A phenylalanine on a helix of the exonuclease domain of human ERI1 exoribonuclease 3 marked the target site, a largely hydrophobic surface bordered by loops with accessible backbone groups. A 70-residue minibinder was mutated against this site. Binding was never measured, and every structure and outcome described here is a computational prediction.

Target sequence: FLVLDFEATCDKPQIHPQEIIEFPILKLNGRTMEIESTFHMYVQPVVHPQLTPFCTELTGIIQAMVDGQPSLQQVLERVDEWMAKEGLLDPNVKSIFVTCGDWDLKVMLPGQCQYLGLPVADYFKQWINLKKAYSFAMGCWPKNGLLDMNKGLSLQHIGRPHSGIDDCKNIANIM

Starting binder sequence: SIRRKKRRIQLAIWIQAVRLSDPETRLEYAKRYISWQNPDKEHLRAMEAVLRELGDERAARYVREAIRRR

A model of the two together, with the target as the first chain:
């Protein structure tokens, strides 16, 4: 399993386009649910290069963390290299992404790629929605995402809410 | 109780993996679910029902054999 949770530029009222600024992926062993490998990069936004105070307050990502970082195109190239290194591009290796909801791979990544004229890799076009899995198991929809899921399972929340890498760790802990 | 809740989440995760996959891939996912997660009969029946809903009689038959061995 490949656990992913983006962070992106945001504001109230919402800015357009939103841009990915944190790109974490955890490779989980499907038998043990242990983390085997981590991809983690910050991404420099280009359309709205200055992070809003709201975005920084929500995500904990400050301007210095994204300044000088690669573009989304370069980060996607590095993701593909990491996928190859981990053996995940082999058609005999069966893996699938897991996200908390549909936004990351249904809306955010395709929308930014369309804006930039970039292709969306085939491995991003299917994912497991952890909120649906939780709702099936628990009989209720986790309105506040990971906070509600951890509460319903009596799990301690790991790290900072709305940190992409920490959110990935919490997704993995639920699994 | 936490273990039981997590096993239900695991069932739902593997069902989504099966629904998203081509026939060869979903047979492999069914085999992995059975061998790696060691699900009980109730959860195996739920997976079998999904595979029959998808029209995958081969994978459904594989899951039924696992139920019979339990």
């Amino acid at each position: 399993f490949l656990v992913l949770d983006f962070e992106a530029t945001c504001d109230k009222p919402q800015i357009h386009p939103q841009e990915i600024i944190e790109f974490p992926i955890l490779k989980l062993n499907g038998r043990t649910m242990e983390i085997e490998s981590t991809f983690h990069m910050y991404v420099q936004p280009v359309v709205h290069p200055q992070l809003t105070p709201f975005c920084t307050e929500l995500t904990g990502i400050i301007q210095a963390m994204v300044d000088g970082q690669p573009s989304l195109q370069q980060v996607l190239e590095r993701v593909d290299e990491w996928m190859a290194k981990e053996g995940l591009l082999d058609p005999n290796v069966k893996s699938i992404f897991v996200t908390c909801g549909d936004w990351d791979l249904k809306v955010m990544l395709p929308g930014q790629c369309q804006y930039l004229g970039l292709p969306v890799a085939d491995y991003f076009k299917q994912w497991i929605n952890l909120k649906k899995a939780y709702s099936f198991a628990m009989g209720c929809w986790p309105k506040n995402g990971l906070l509600d899921m951890n509460k319903g399972l009596s799990l301690q929340h790991i790290g900072r809410p709305h940190s992409g890498i920490d959110d990935c760790k919490n997704i993995a802990n639920i699994m | 109780s936490i273990r039981r809740k997590k096993r239900r989440i695991q069932l739902a995760i593997w069902i989504q993996a099966v629904r998203l996959s081509d026939p060869e891939t979903r047979l492999e996912y069914a085999k992995r679910y059975i061998s790696w997660q060691n699900p009980d009969k109730e959860h195996l029946r739920a997976m079998e029902a999904v595979l029959r809903e998808l029209g995958d009689e081969r994978a459904a038959r594989y899951v039924r054999e696992a139920i019979r061995r339990r």

In the starting model, binder helix 1 laid L11 and A12 against that phenylalanine, target F136. Binder I9 rested on target Y134, A137 and L153, and binder I13 on target F1, I128 and M175. Helix 2 reached the target loops carrying G30, R31 and K94. Each trial mutated the binder that was then the running best, and mutations were carried forward only where stated.

Judged against the starting design, A12G conferred slightly improved predicted binding in trial 1 and was kept. The alanine had packed against target A133 and F136, which glycine only grazed, while binder I15 gained contact with F136 and binder L20 a backbone hydrogen bond to target Q126. Removing the methyl group may have let the helix settle more comfortably against the target.

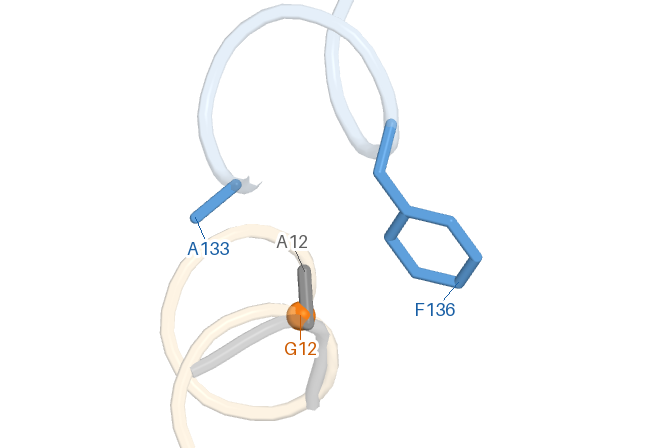
A12G beside target A133 and F136, with the old side chain in gray, the new in orange and target residues in blue. Throughout, dashed lines are the polar contacts of just the one model drawn; some don't hold up in repeat predictions, and the text doesn't count them.

In trial 2, Q10R, when placed in the running best, shifted predicted binding slightly for the better and was retained. Arginine preserved the glutamine's hydrogen bond to the backbone of target M175 and added packing against target M33, plausibly through its longer aliphatic stem. The bond from binder L20 to target Q126 disappeared.

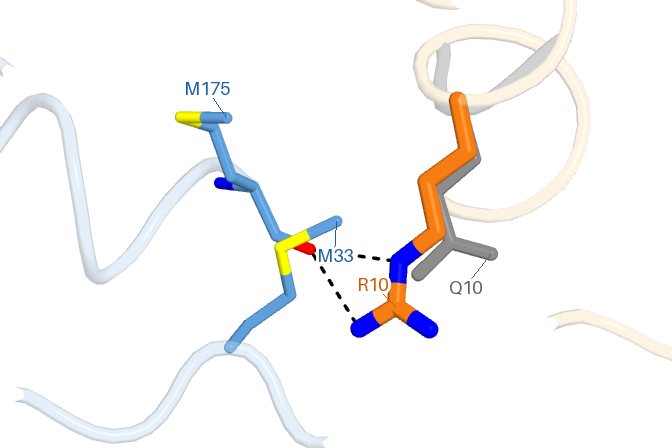
Q10R with target M33 and M175.

With R8L applied in trial 3, binding was predicted to be maintained. Leucine still lay against target A137 but could not reproduce the arginine's hydrogen bond to its backbone. That bond appeared dispensable, although contacts also shifted elsewhere.

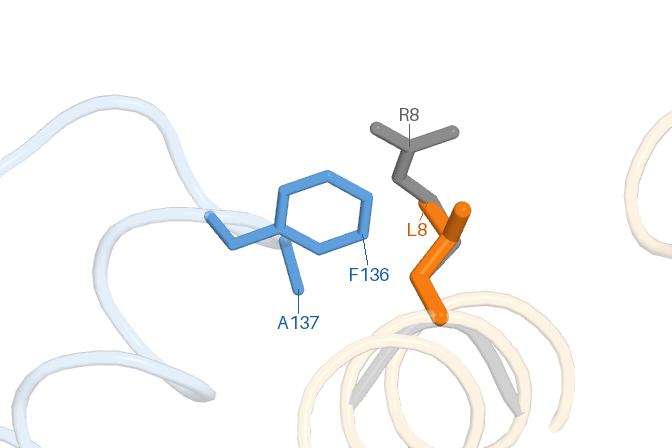
R8L near target F136 and A137.

Relative to the running best, R32D and K41R in trial 4 conferred essentially no change in predicted binding. Binder R32 had packed against target K94 and hydrogen-bonded to its backbone, whereas aspartate formed a salt bridge with the lysine, perhaps an even exchange. Neither residue at position 41, in binder helix 3, engaged the target consistently.

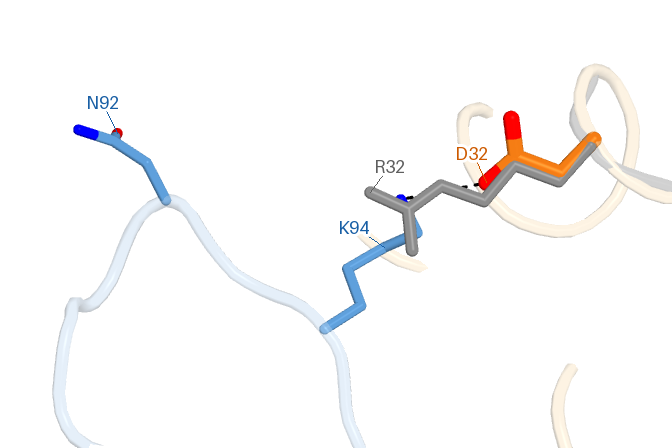
R32D with target N92 and K94.

I15W and Q16I, introduced together in trial 5, shifted modelled binding unfavorably. Tryptophan only brushed target F136, where isoleucine had packed. Binder I16 kept contact with target I128 and K132 and added A133, but its nonpolar side chain gave up the glutamine's hydrogen bond to the backbone of target N129. Either loss could have been responsible.

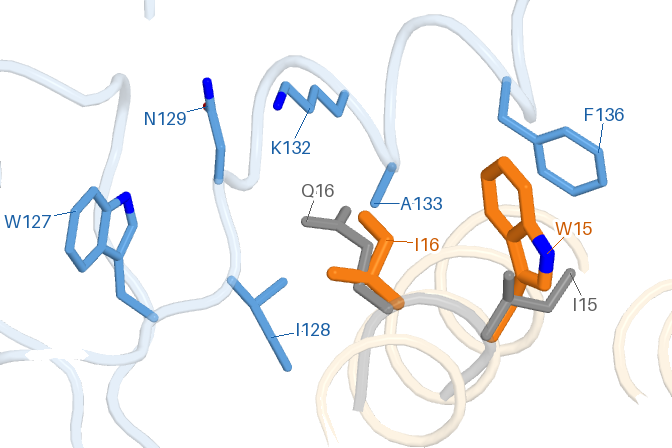
I15W and Q16I among target W127, I128, N129, K132, A133 and F136.

With R32E and Q37D applied in trial 6, predicted binding was reduced. Binder R32 had held target K94, and binder Q37 had hydrogen-bonded to the backbone of target G30 and R31, but neither acidic replacement found a lasting contact. Carboxylates cannot donate hydrogen bonds to backbone carbonyls, and loosening helix 2 at two points may explain the decline.

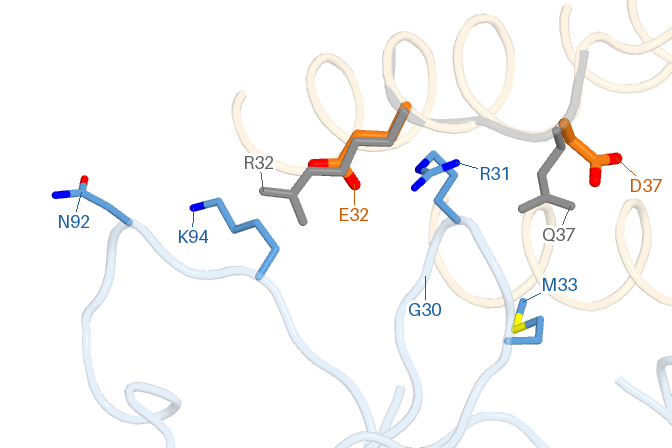
R32E and Q37D with target G30, R31, M33, N92 and K94.

Compared with the running best, I13W in trial 7 conferred diminished binding in the model. Tryptophan retained the isoleucine's contacts with target F1, I128 and M175 and also reached M33 and A133. However, binder I9 lost target I174 and binder R10 lost target M33, suggesting that the bulky ring was accommodated at its neighbors' expense.

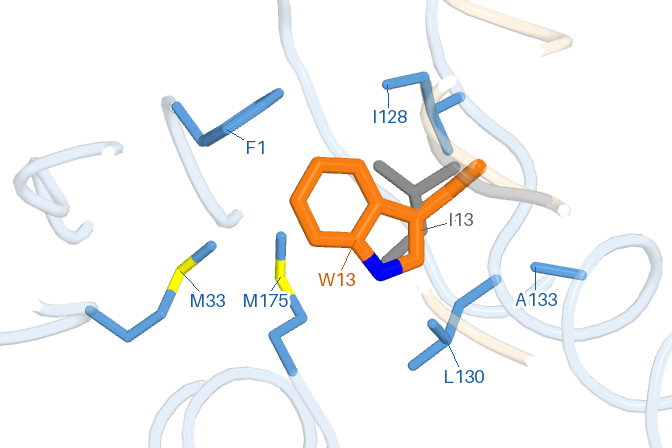
I13W among target F1, M33, I128, L130, A133 and M175.

Q37I, placed in the running best in trial 8, left predicted binding about where it was. The hydrogen bonds to the backbone of target G30 and R31 gave way to a marginal contact with G30. Those bonds may have offered little net benefit, since polar groups must shed water to form them.

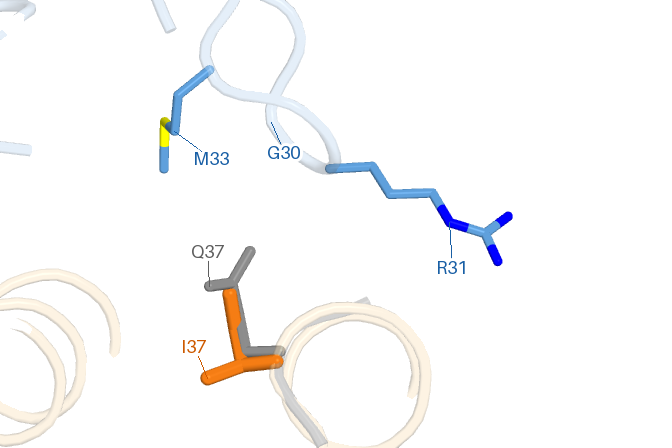
Q37I beside target G30, R31 and M33.

With K6W and A17I applied in trial 9, computed binding was greatly reduced. Binder K6 had hydrogen-bonded to the backbone of target N173 and packed against I174, whereas tryptophan lay on target L153 and L155. Binder A17 had scarcely reached target I128, and isoleucine met target F1. Binder R8, I9 and R10 also lost contacts, so the added bulk may have disturbed helix 1, though neither mutation could be singled out.

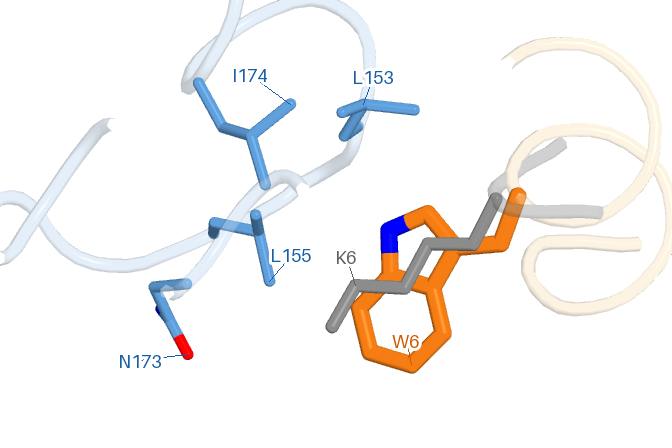
K6W with target L153, L155, N173 and I174.

Judged against the running best, R32M in trial 10 made no appreciable difference to predicted binding. Methionine lost the hydrogen bond to the backbone of target K94 but still packed against that residue. A flexible nonpolar chain apparently served as well as a positive charge here.

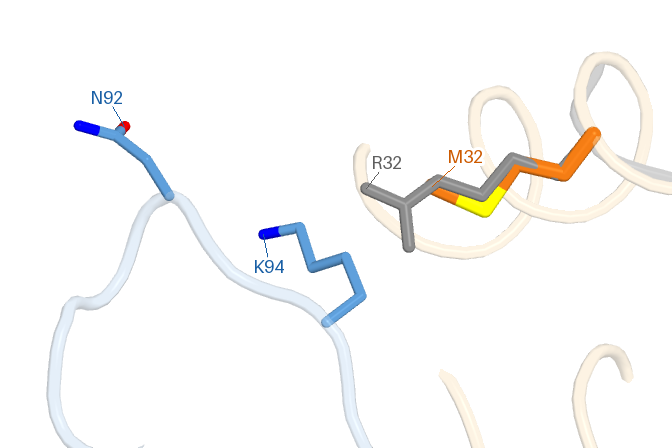
R32M near target N92 and K94.

W36Y and Q37F, placed together in trial 11, left modelled binding roughly unchanged. Tyrosine covered target G30 and R31 as tryptophan had, while phenylalanine traded the glutamine's backbone hydrogen bonds for packing against target R31. The loop seemed to accept either aromatic ring at binder position 36, although offsetting effects were possible.

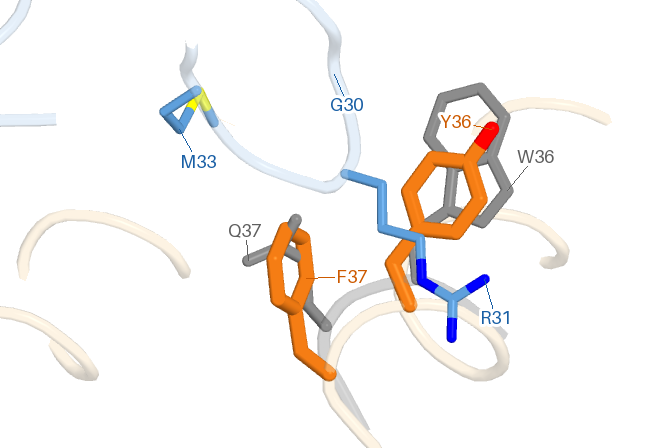
W36Y and Q37F with target G30, R31 and M33.

With G12V applied in trial 12, binding was predicted to weaken. Valine restored the packing against target A133 and F136 that glycine had largely given up, but binder R8, I9 and R10 lost interactions with target A137, I174 and M175's neighbor in the site, M33. Together with trial 1, this suggested that the binder and target helices approached too closely here to favor a side chain.

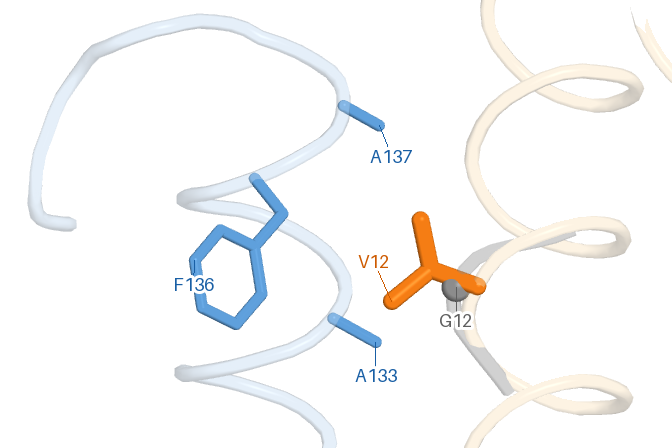
G12V beside target A133, F136 and A137.

Against the running best, W14Y and N38D in trial 13 conferred improved predicted binding, and both were carried forward. Tyrosine stayed against target F1, as tryptophan had, and added a hydrogen bond to the backbone of target G30, presumably through its hydroxyl. Binder loop position 38 made no stable contact before or after. The new bond was a plausible explanation, but the trial did not separate the mutations.

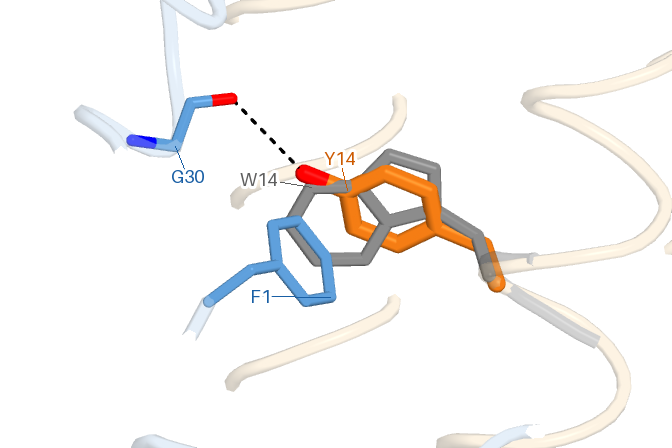
W14Y with target F1 and G30.

Q37H, when introduced in trial 14, left expected binding about level. Histidine kept the hydrogen bond to the backbone of target G30 and replaced the one to target R31 with packing. Its polar ring appeared to be a fair substitute for the amide.

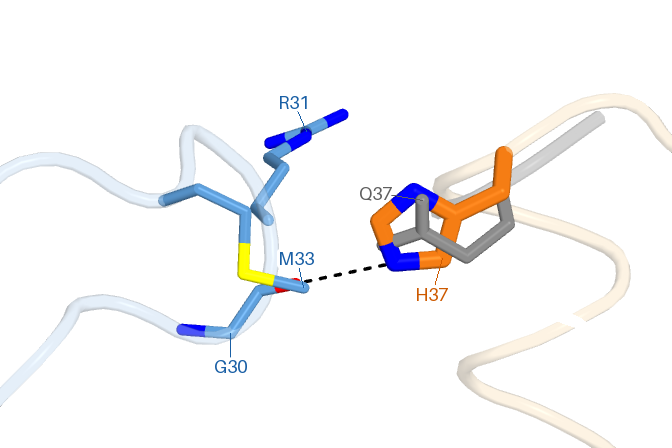
Q37H near target G30, R31 and M33.

With I13M applied in trial 15, modelled binding was maintained. Methionine preserved the contacts with target F1, I128 and M175 and extended to V98, while binder K6, L20 and T25 lost interactions elsewhere. A flexible chain probably fitted this hydrophobic patch more easily than the rigid tryptophan had.

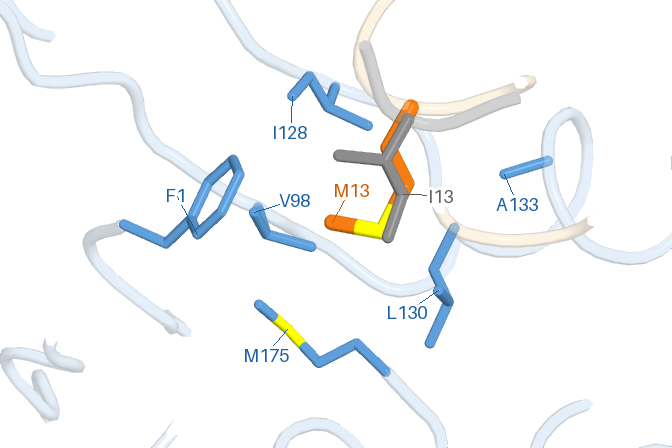
I13M among target F1, V98, I128, L130, A133 and M175.

Relative to the running best, Y14I and R32Q in trial 16 conferred diminished predicted binding. Isoleucine lost the tyrosine's hydrogen bond to target G30 and most of its contact with target F1, and glutamine did not sustain the arginine's bond to the backbone of target K94. A new salt bridge from binder E28 to that lysine apparently failed to compensate. The cost could have come from either mutation.

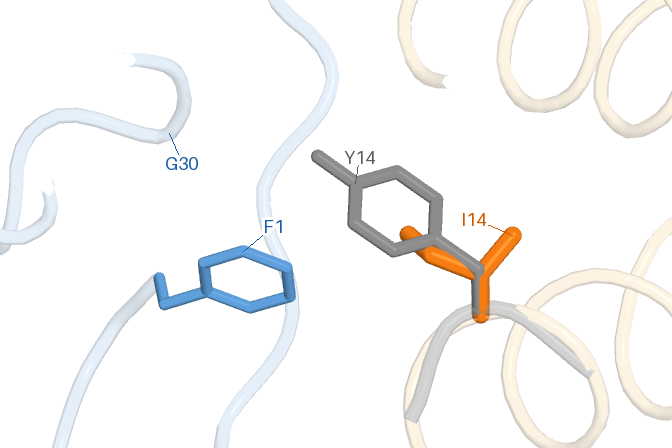
Y14I with target F1 and G30.

Q37M, placed in the running best in trial 17, shifted predicted binding favorably and was kept. Methionine exchanged the hydrogen bonds to the backbone of target G30 and R31 for packing against target R31 and M33, the latter no longer contacted by binder R10. No other residue tried at position 37 had packed against M33, so the gain may have reflected the reach of an unbranched hydrophobic chain.

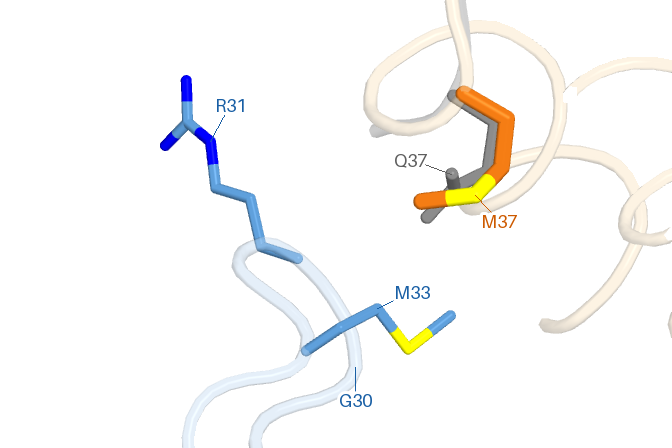
Q37M beside target G30, R31 and M33.

With D38N and A46E applied in trial 18, computed binding was slightly enhanced, and both were retained. Binder position 38 returned to asparagine, still without a stable contact, while glutamate in helix 3 just reached target F136, which alanine had not. Binder R8 gained packing against F136 and lost its hydrogen bond to target A137. These small changes did not clearly explain the gain.

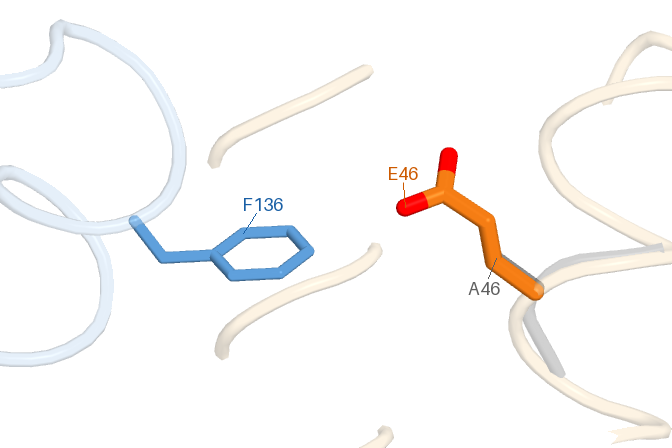
A46E near target F136.

Judged against the running best, K6R in trial 19 conferred no real change in predicted binding. Arginine kept the lysine's hydrogen bond to the backbone of target N173, added one to that of I174, and packed against target M175 instead of I174. Either long, basic donor seemed to suit this end of the target helix.

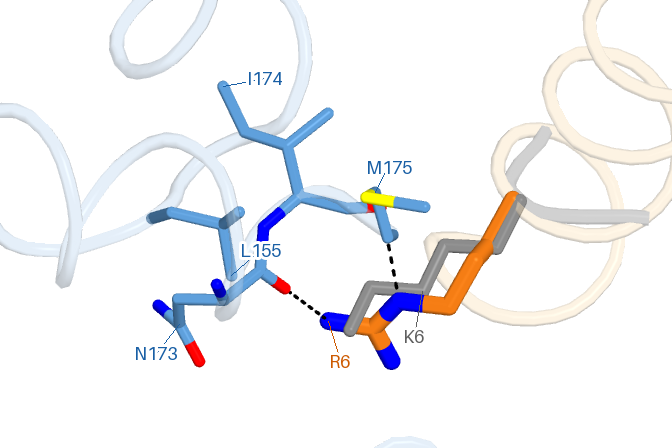
K6R with target L155, N173, I174 and M175.

The best design overall came from trial 18 and was predicted to bind far better than the starting design, with a confidently modelled interface. It carried Q10R, A12G, W14Y, Q37M and A46E, position 38 having reverted to asparagine.

Final binder sequence: SIRRKKRRIRLGIYIQAVRLSDPETRLEYAKRYISWMNPDKEHLREMEAVLRELGDERAARYVREAIRRR

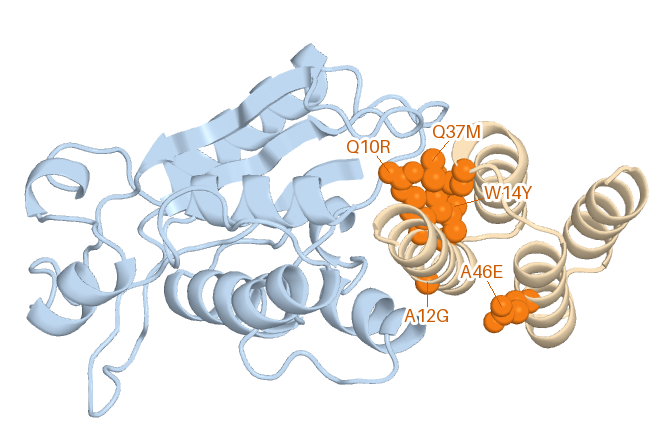
The final complex, with the target in pale blue, the binder in pale orange and side chains that differ from the start as orange spheres.

Overall, the predictions favored a hydrophobic face on binder helix 1. I9 lay against target Y134, A137 and L153, L11 and I15 against target F136, and L20 against target I96, although positions 9, 11 and 20 were never varied. Position 12 did best as glycine, and position 13 as isoleucine or methionine. Tyrosine at 14 against target F1 was supported only by paired mutations, and its bond to target G30 was absent from the final model. Around this face, the favored designs hydrogen-bonded to the target backbone through lysine or arginine at 6, arginine at 10 and glutamine at 16.

On binder helix 2, the predictions favored methionine at 37 against target R31 and M33, and were compatible with either aromatic tried at 36 and with varied residues at 32 that stayed in contact with target K94. They disfavored valine at 12 and tryptophan at 13, along with the pairs I15W with Q16I, R32E with Q37D, Y14I with R32Q and, most strongly, K6W with A17I.